User: A tyrosine sits on a helix beside an acidic loop in my target, hydrogenase maturation protease. How does this minibinder meet that site?

Target: MDSIIVLGIGNQLMMDDGIGIYIVEKLKKQNKDNRIQYVIGESDIDYCLNVIEKAEFIIIVDAAISGKTPGEITVFPLHALTYQEELGFSSHNLHFLNLICHSNKRYKGIIIGIEPHEVNFHFGLSHLLDKRFSAITKKVNQIINKHVIGR

Starting binder: MFDESDDPEIKQIVVAIRLALELFRKRIERRREVGLIKSSSDLYAVINEFRSEFYPLLKSYLESNGFSEEQQKRVLDIFERLLEEFVKEVQ

This is the structural model for those sequences.
Amino acid sequence: MDSIIVLGIGNQLMMDDGIGIYIVEKLKKQNKDNRIQYVIGESDIDYCLNVIEKAEFIIIVDAAISGKTPGEITVFPLHALTYQEELGFSSHNLHFLNLICHSNKRYKGIIIGIEPHEVNFHFGLSHLLDKRFSAITKKVNQIINKHVIGR
Amino acid sequence: MFDESDDPEIKQIVVAIRLALELFRKRIERRREVGLIKSSSDLYAVINEFRSEFYPLLKSYLESNGFSEEQQKRVLDIFERLLEEFVKEVQ
Repeated sequence: MDSIIVLGIGNQLMMDDGIGIYIVEKLKKQNKDNRIQYVIGESDIDYCLNVIEKAEFIIIVDAAISGKTPGEITVFPLHALTYQEELGFSSHNLHFLNLICHSNKRYKGIIIGIEPHEVNFHFGLSHLLDKRFSAITKKVNQIINKHVIGR
Repeated sequence: MFDESDDPEIKQIVVAIRLALELFRKRIERRREVGLIKSSSDLYAVINEFRSEFYPLLKSYLESNGFSEEQQKRVLDIFERLLEEFVKEVQ
């Protein structure tokens, strides 16, 4: 039986670096699909590795800097991190993402990256992403559902 | 001795510290749920991880926002006291 884990990572103490966590928290509360497990991972590598161990497909939601407009969503296959320089992708969680990518378990999945507006020591989203939060979350949910339906 | 209750800037930071500790409490709860904290050694390792993550952020914020050396020492001392109290609560 395929199991899908949607993992929110980041740091809620660093403004928009928490966006992945906030999105997954909201989707977890709304979830009615038993095939999907929504997990709050923060930047806790050991916890994250533990909970994804048996997952068939992993969807990571994270703040990602790729030179786009704040709130814009970019989707990468998990394996694409093997050539991340060509993708122009950056995240505070690249170390963790690389561990998953090069794991002996050969995880399959995607990374849903949300462009931050501001990253600074502050609990909560920037004003701009806070106002766009519902729209961003809806788009993330649509991406997740597209991958679930194909399974 | 400068009292945190008398300085509005310090009061705001103390609120942020307490919020950070509440997020950390949830991290401990999650680790316990999956069996990653089984001993005091495991718990102190997680506490050390948190401290290593949070302390530089707090210090960098204080330096970047014009806090005097005295104010910075006061905030960091408060953080250590709150962390010590927190450790006793989660044991």

Reply: Every structure and binding effect here is computed, not measured. The target's Tyr47 touches binder Arg30, Val34 and Leu36. On the binder's first helix, Arg27 and Arg30 form salt bridges with target Glu42, and Arg31 with target Asp44. Hydrophobic side chains from the first and second helices cover target Leu13, Met14, Phe121 and Phe123.

User: What do the binder substitutions R30F, R31G and F54Y do?

Reply: They are predicted to impair binding severely. Losing the arginines removes positive charge facing target Glu42 and Asp44, while F54Y adds a hydroxyl to a ring that lay against target Leu13 and Phe121. No reliable pose emerges, so the new contacts are unknown.

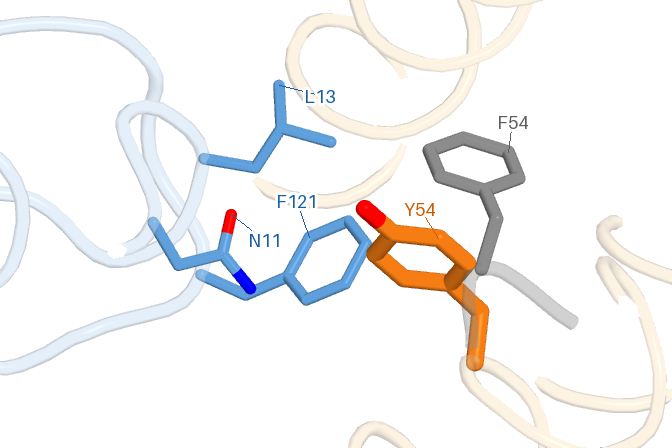
F54Y beside target Asn11, Leu13 and Phe121, with the old side chain gray, the new one orange and target residues blue. Here and below, any dashes link polar atoms that lie close in one sampled model; only those that persist from model to model count as bonds in the text.

User: What about R30Q, V34S and L58V?

Reply: This candidate ranks far below the start. Binder Gln30 hydrogen-bonds to the backbone of target Ile40 but, being neutral, loses the salt bridge to Glu42. Binder Ser34 gives up target Asn50, and binder Val58 only grazes target Phe121.

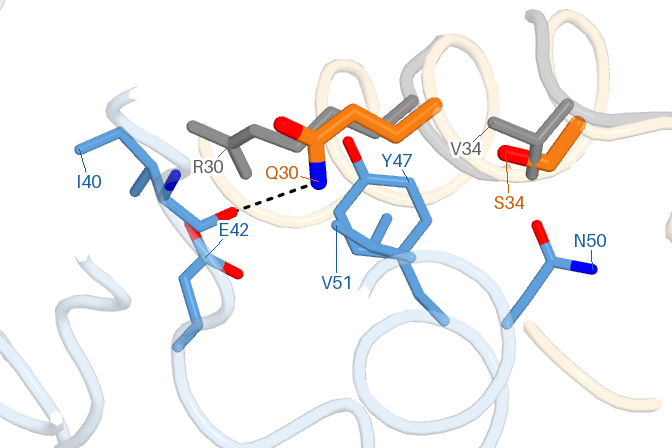
R30Q and V34S with target Ile40, Glu42, Tyr47 and Asn50.

User: And R30Y, R31K and E49H?

Reply: The modelled interface deteriorates sharply, leaving the binder's placement uncertain. E49H removes a negative charge near target Asp46 and R31K stays positive, but apparently neither makes up for replacing the arginines.

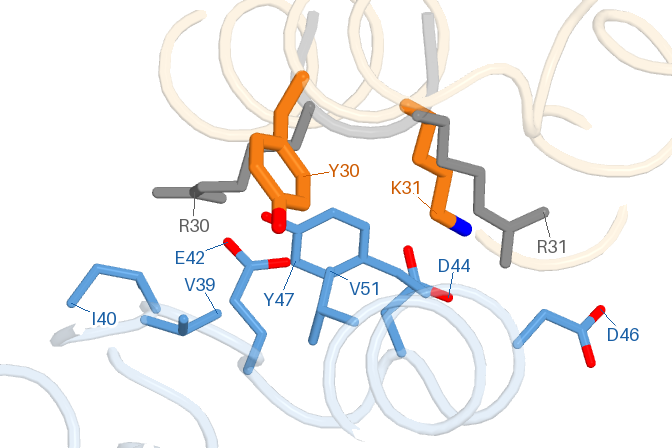
R30Y and R31K laid onto the earlier pose, near target Glu42, Asp44 and Tyr47.

User: How does V34M fare alone?

Reply: It ranks much lower. Methionine keeps the valine's contacts with target Tyr47 and Asn50 and adds Val51, but binder Arg30 comes away from target Ile40. The longer side chain may crowd that arginine, one helical turn away.

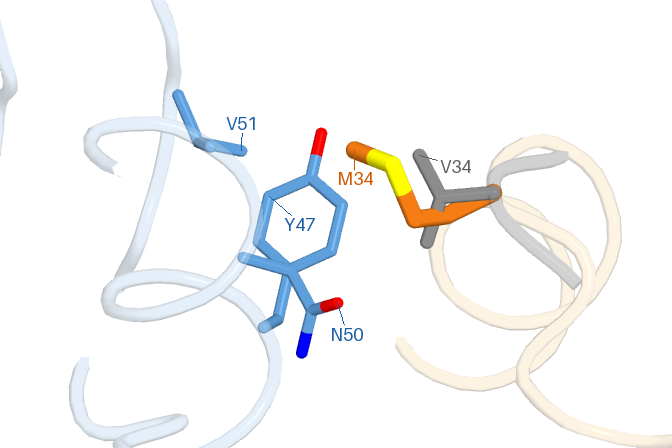
V34M with target Tyr47, Asn50 and Val51.

User: And R30M alone?

Reply: It is predicted to impair binding greatly. Methionine still lies against target Tyr47 but loses the Ile40 contact and the Glu42 salt bridge. This suggests that a long nonpolar chain does only part of arginine's job, and that the charged tip matters.

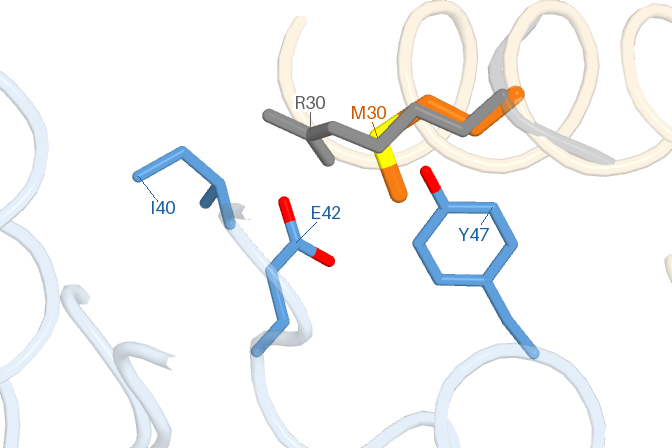
R30M with target Ile40, Glu42 and Tyr47.

User: What happens with L19M, V34K and L58F?

Reply: The candidate ranks far lower. Binder Met19 retains target Phe123 and binder Phe58 reaches target Phe121, but binder Lys34 loses target Asn50. Binder Ala20 and Leu23 also leave target Leu13, and binder Arg30 leaves target Ile40, so the added bulk may disturb the wider fit.

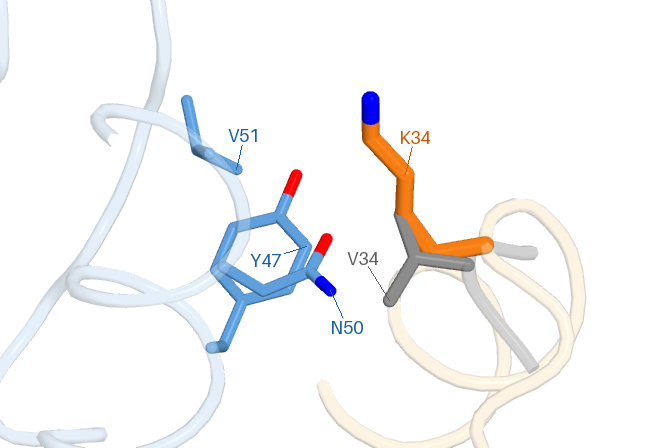
V34K with target Tyr47, Asn50 and Val51.

User: What of R30F, F54W and L57T?

Reply: Together they are predicted to impair binding heavily, and no dependable pose results. Target Glu42 loses a charged partner, while the second helix offers target Phe121 a larger ring and a small polar residue in place of phenylalanine and leucine. Their separate effects are unresolved.

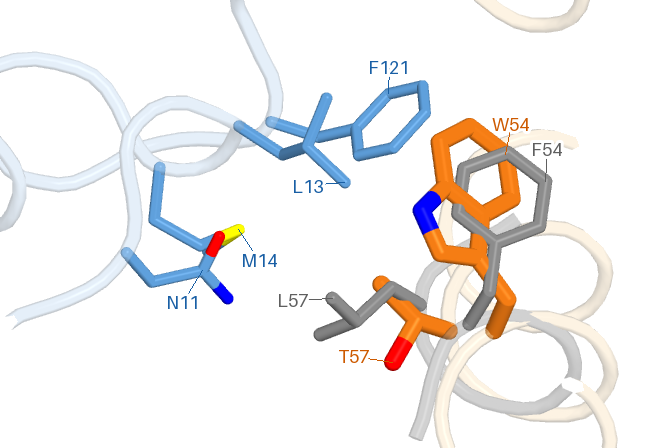
F54W and L57T laid onto the earlier pose, near target Leu13, Met14 and Phe121.

User: How about Q12E, L19H and F50R?

Reply: The modelled interface improves, and all three carry forward into the best design so far. On the binder's second helix, Phe50 had no lasting contact, whereas Arg50 forms a salt bridge with target Glu42. Binder Arg27 also gains one with target Asp44. Binder His19 rests on target Phe123 as leucine did, and binder position 12 still has no steady partner. Better charge pairing with the acidic loop is plausible, but no substitution is isolated.

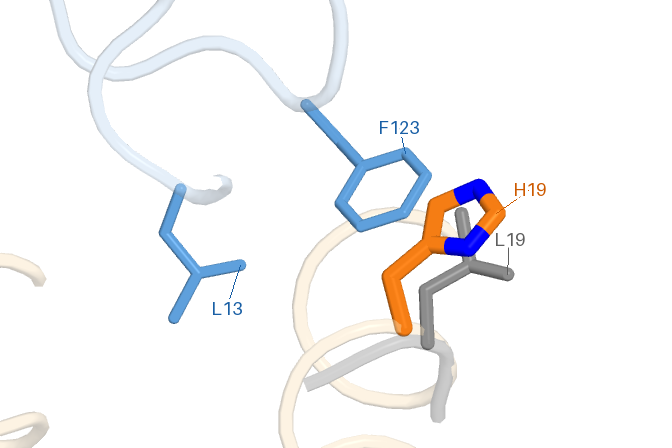
L19H with target Leu13 and Phe123.

User: What does R30Y do to that design?

Reply: It ranks much lower. The tyrosine touches target Tyr47 and Val51 and hydrogen-bonds to Asn50, but lacks arginine's bonds to target Glu42 and the Ile40 backbone. The pose shifts, taking binder His19 off target Phe123 and binder Ala20 off target Leu13. Binder Arg30 thus seems to help position the whole helix.

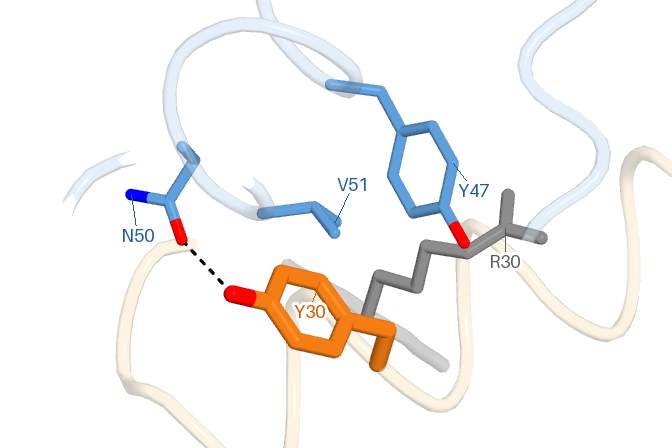
R30Y near target Tyr47, Asn50 and Val51, with the old binder laid onto the new pose.

User: And H19F, L23S and V34N?

Reply: The modelled interface deteriorates badly. Binder Leu23 nestled among target Gln12, Leu13 and Phe123, whereas serine merely brushes Glu42, probably leaving a hydrophobic surface poorly covered. Binder Phe19 keeps target Phe123, while binder Asn34 loses target Asn50.

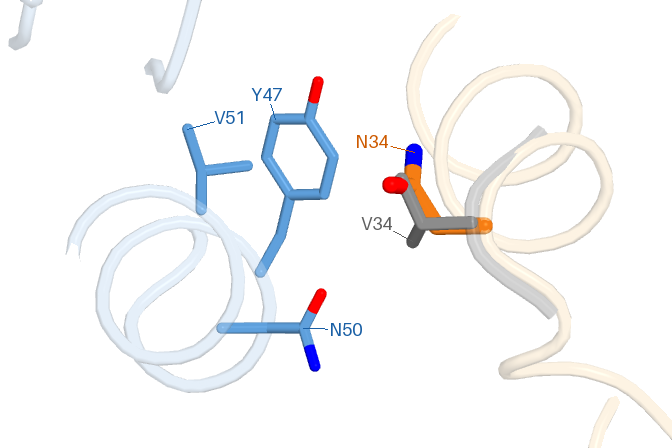
V34N with target Tyr47, Asn50 and Val51.

User: What about S41A, R50F and Y61H?

Reply: This candidate ranks about level, so it is not carried forward. Binder position 41 has no steady contact either way, and binder His61 meets target Phe121 as tyrosine did. The salt bridges from binder Arg50 to target Glu42 and from binder Arg27 to target Asp44 disappear, which casts doubt on their role in the earlier gain.

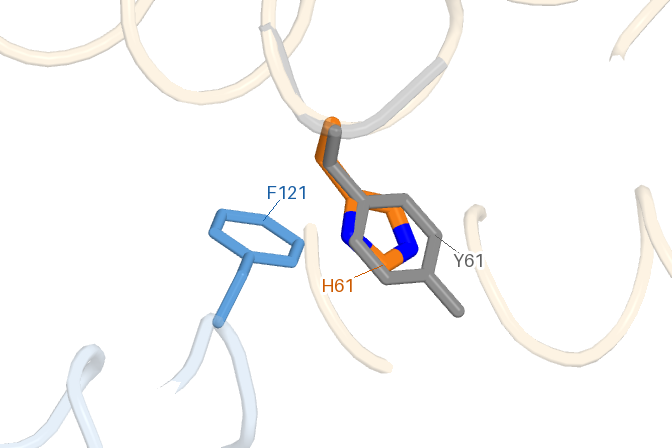
Y61H with target Phe121.

User: How do R31S, R50N and F54M fare?

Reply: They rank far lower, with no trustworthy bound arrangement. Neutral residues replace the arginines paired with target Asp44 and Glu42, and the ring against target Leu13 and Phe121 is gone. Since the previous candidate tolerates losing binder Arg50, the other substitutions are likelier causes.

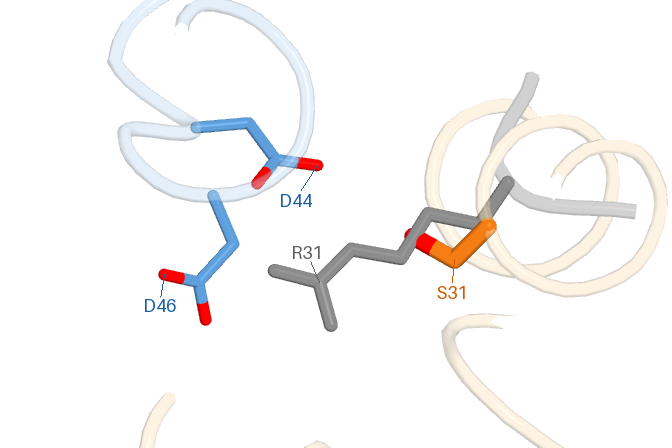
R31S with target Asp44 and Asp46.

User: What does A16Q do?

Reply: It is predicted to improve binding and joins the best design so far. On the binder's first helix, Ala16 touched only target Phe121. Glutamine keeps that contact, reaches target His122 and hydrogen-bonds to the backbone of Phe123. Binder Glu12 now hydrogen-bonds to target His122, and binder Leu58 settles against target Phe121. Glutamine's length and amide tip appear to suit a loop that offers both rings and accessible backbone.

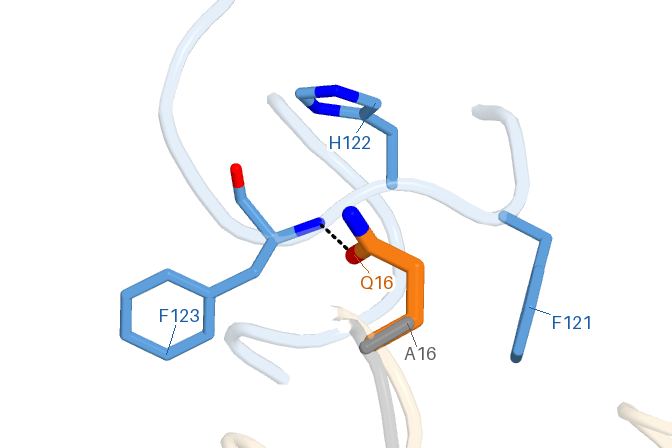
A16Q with target Phe121, His122 and Phe123.

User: And R51K?

Reply: Predicted binding is essentially unchanged, and binder Arg51 stays. Neither side chain engages the target steadily from this second-helix position, and the charge is conserved.

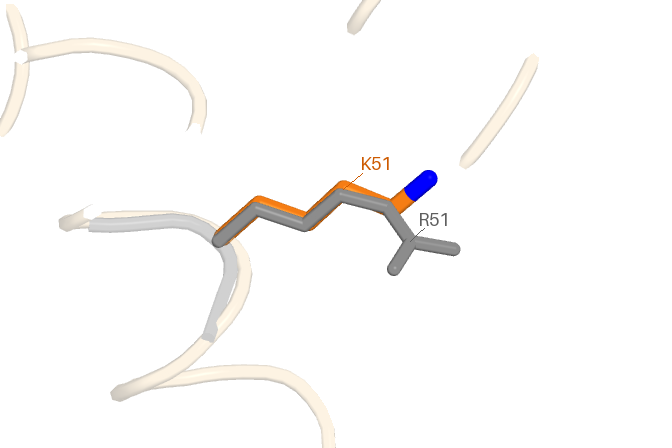
R51K, with no target residue close enough to draw.

User: What happens with R27E, L36E and Y61W?

Reply: The candidate ranks far lower and cannot be placed with confidence. Binder Arg27 paired with target Glu42 and Asp44 and hydrogen-bonded to Ser43, so glutamate there probably meets repulsion. L36E puts another acid where the binder's loop touched target Asn50, and Y61W enlarges the ring beside target Phe121.

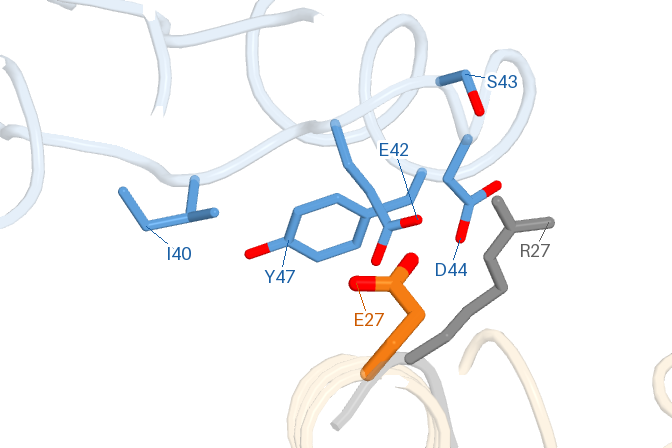
R27E laid onto the earlier pose, near target Glu42, Ser43 and Asp44.

User: What about R30K, E53I and F54L?

Reply: They are predicted to impair binding strongly. Binder Lys30 keeps target Tyr47 and the Ile40 backbone bond, yet misses Glu42 despite its charge. Binder Leu54 loses target Phe121 and scarcely reaches Leu13, and binder Ile53 drops a faint contact with target Ser43. Binder Arg27 also loses its bonds to target Ser43 and Asp44, so the cost may be shared.

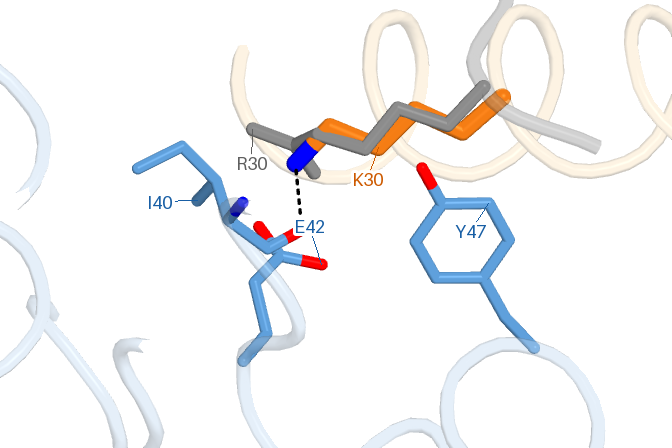
R30K with target Ile40, Glu42 and Tyr47.

User: And H19L, A20I and R31H?

Reply: The modelled interface deteriorates greatly. Binder His31 touches target Tyr47 but replaces the Asp44 salt bridge with a hydrogen bond. Binder Leu19 keeps target Phe123, and binder Ile20 extends from target Leu13 to Phe121, possibly displacing binder Gln16, which leaves that ring. Hydrogen bonds from binder Glu12 to target His122 and from binder Arg27 to target Ser43 also vanish.

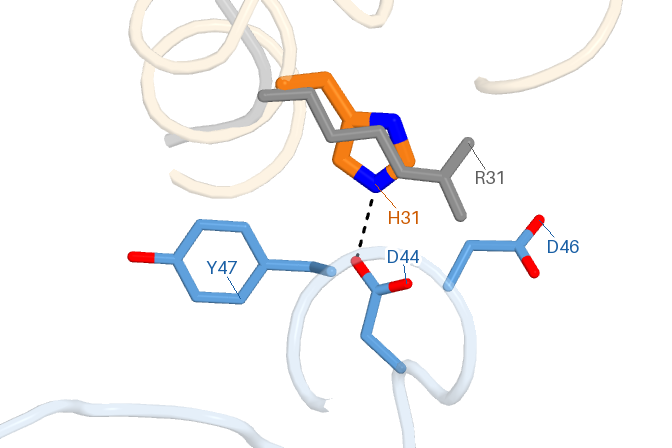
R31H with target Asp44, Asp46 and Tyr47.

User: Which design is best overall?

Reply: The one carrying Q12E, A16Q, L19H and F50R. It ranks higher than the start, and its interface is predicted with confidence.

Final binder: MFDESDDPEIKEIVVQIRHALELFRKRIERRREVGLIKSSSDLYAVINERRSEFYPLLKSYLESNGFSEEQQKRVLDIFERLLEEFVKEVQ

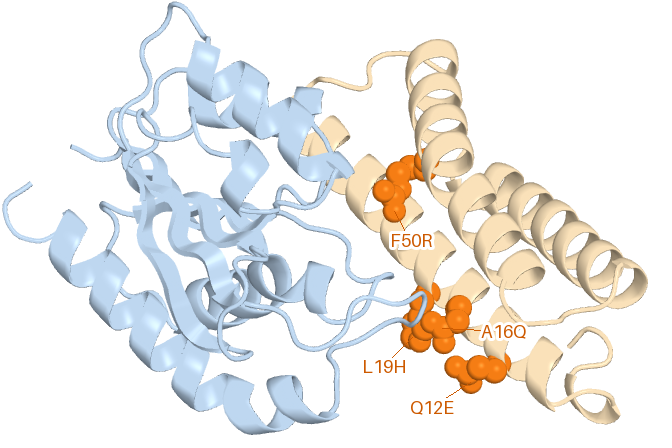
The final complex, with the target pale blue, the binder pale orange and side chains that differ from the start as orange spheres.

User: What does this target want from a binder?

Reply: The predictions favor arginines at binder positions 27, 30 and 31, facing target Glu42 and Asp44. The evidence is clearest for binder Arg30, which combines a salt bridge, a backbone hydrogen bond and packing against target Tyr47. Binder Arg50 appears optional.

Around target Leu13 and the loop from Phe121 to Phe123, they favor glutamine at binder position 16 to reach the backbone, supported by hydrophobic binder residues Ala20, Leu23, Phe54 and Leu57, although those four change only in combinations. Compact valine suits binder position 34.

They argue against methionine at 34 and against replacing Arg30, and less directly against acids facing the acidic loop or smaller side chains at 23 and 54. Added bulk is best avoided wherever it gains a contact by dislodging a neighbor.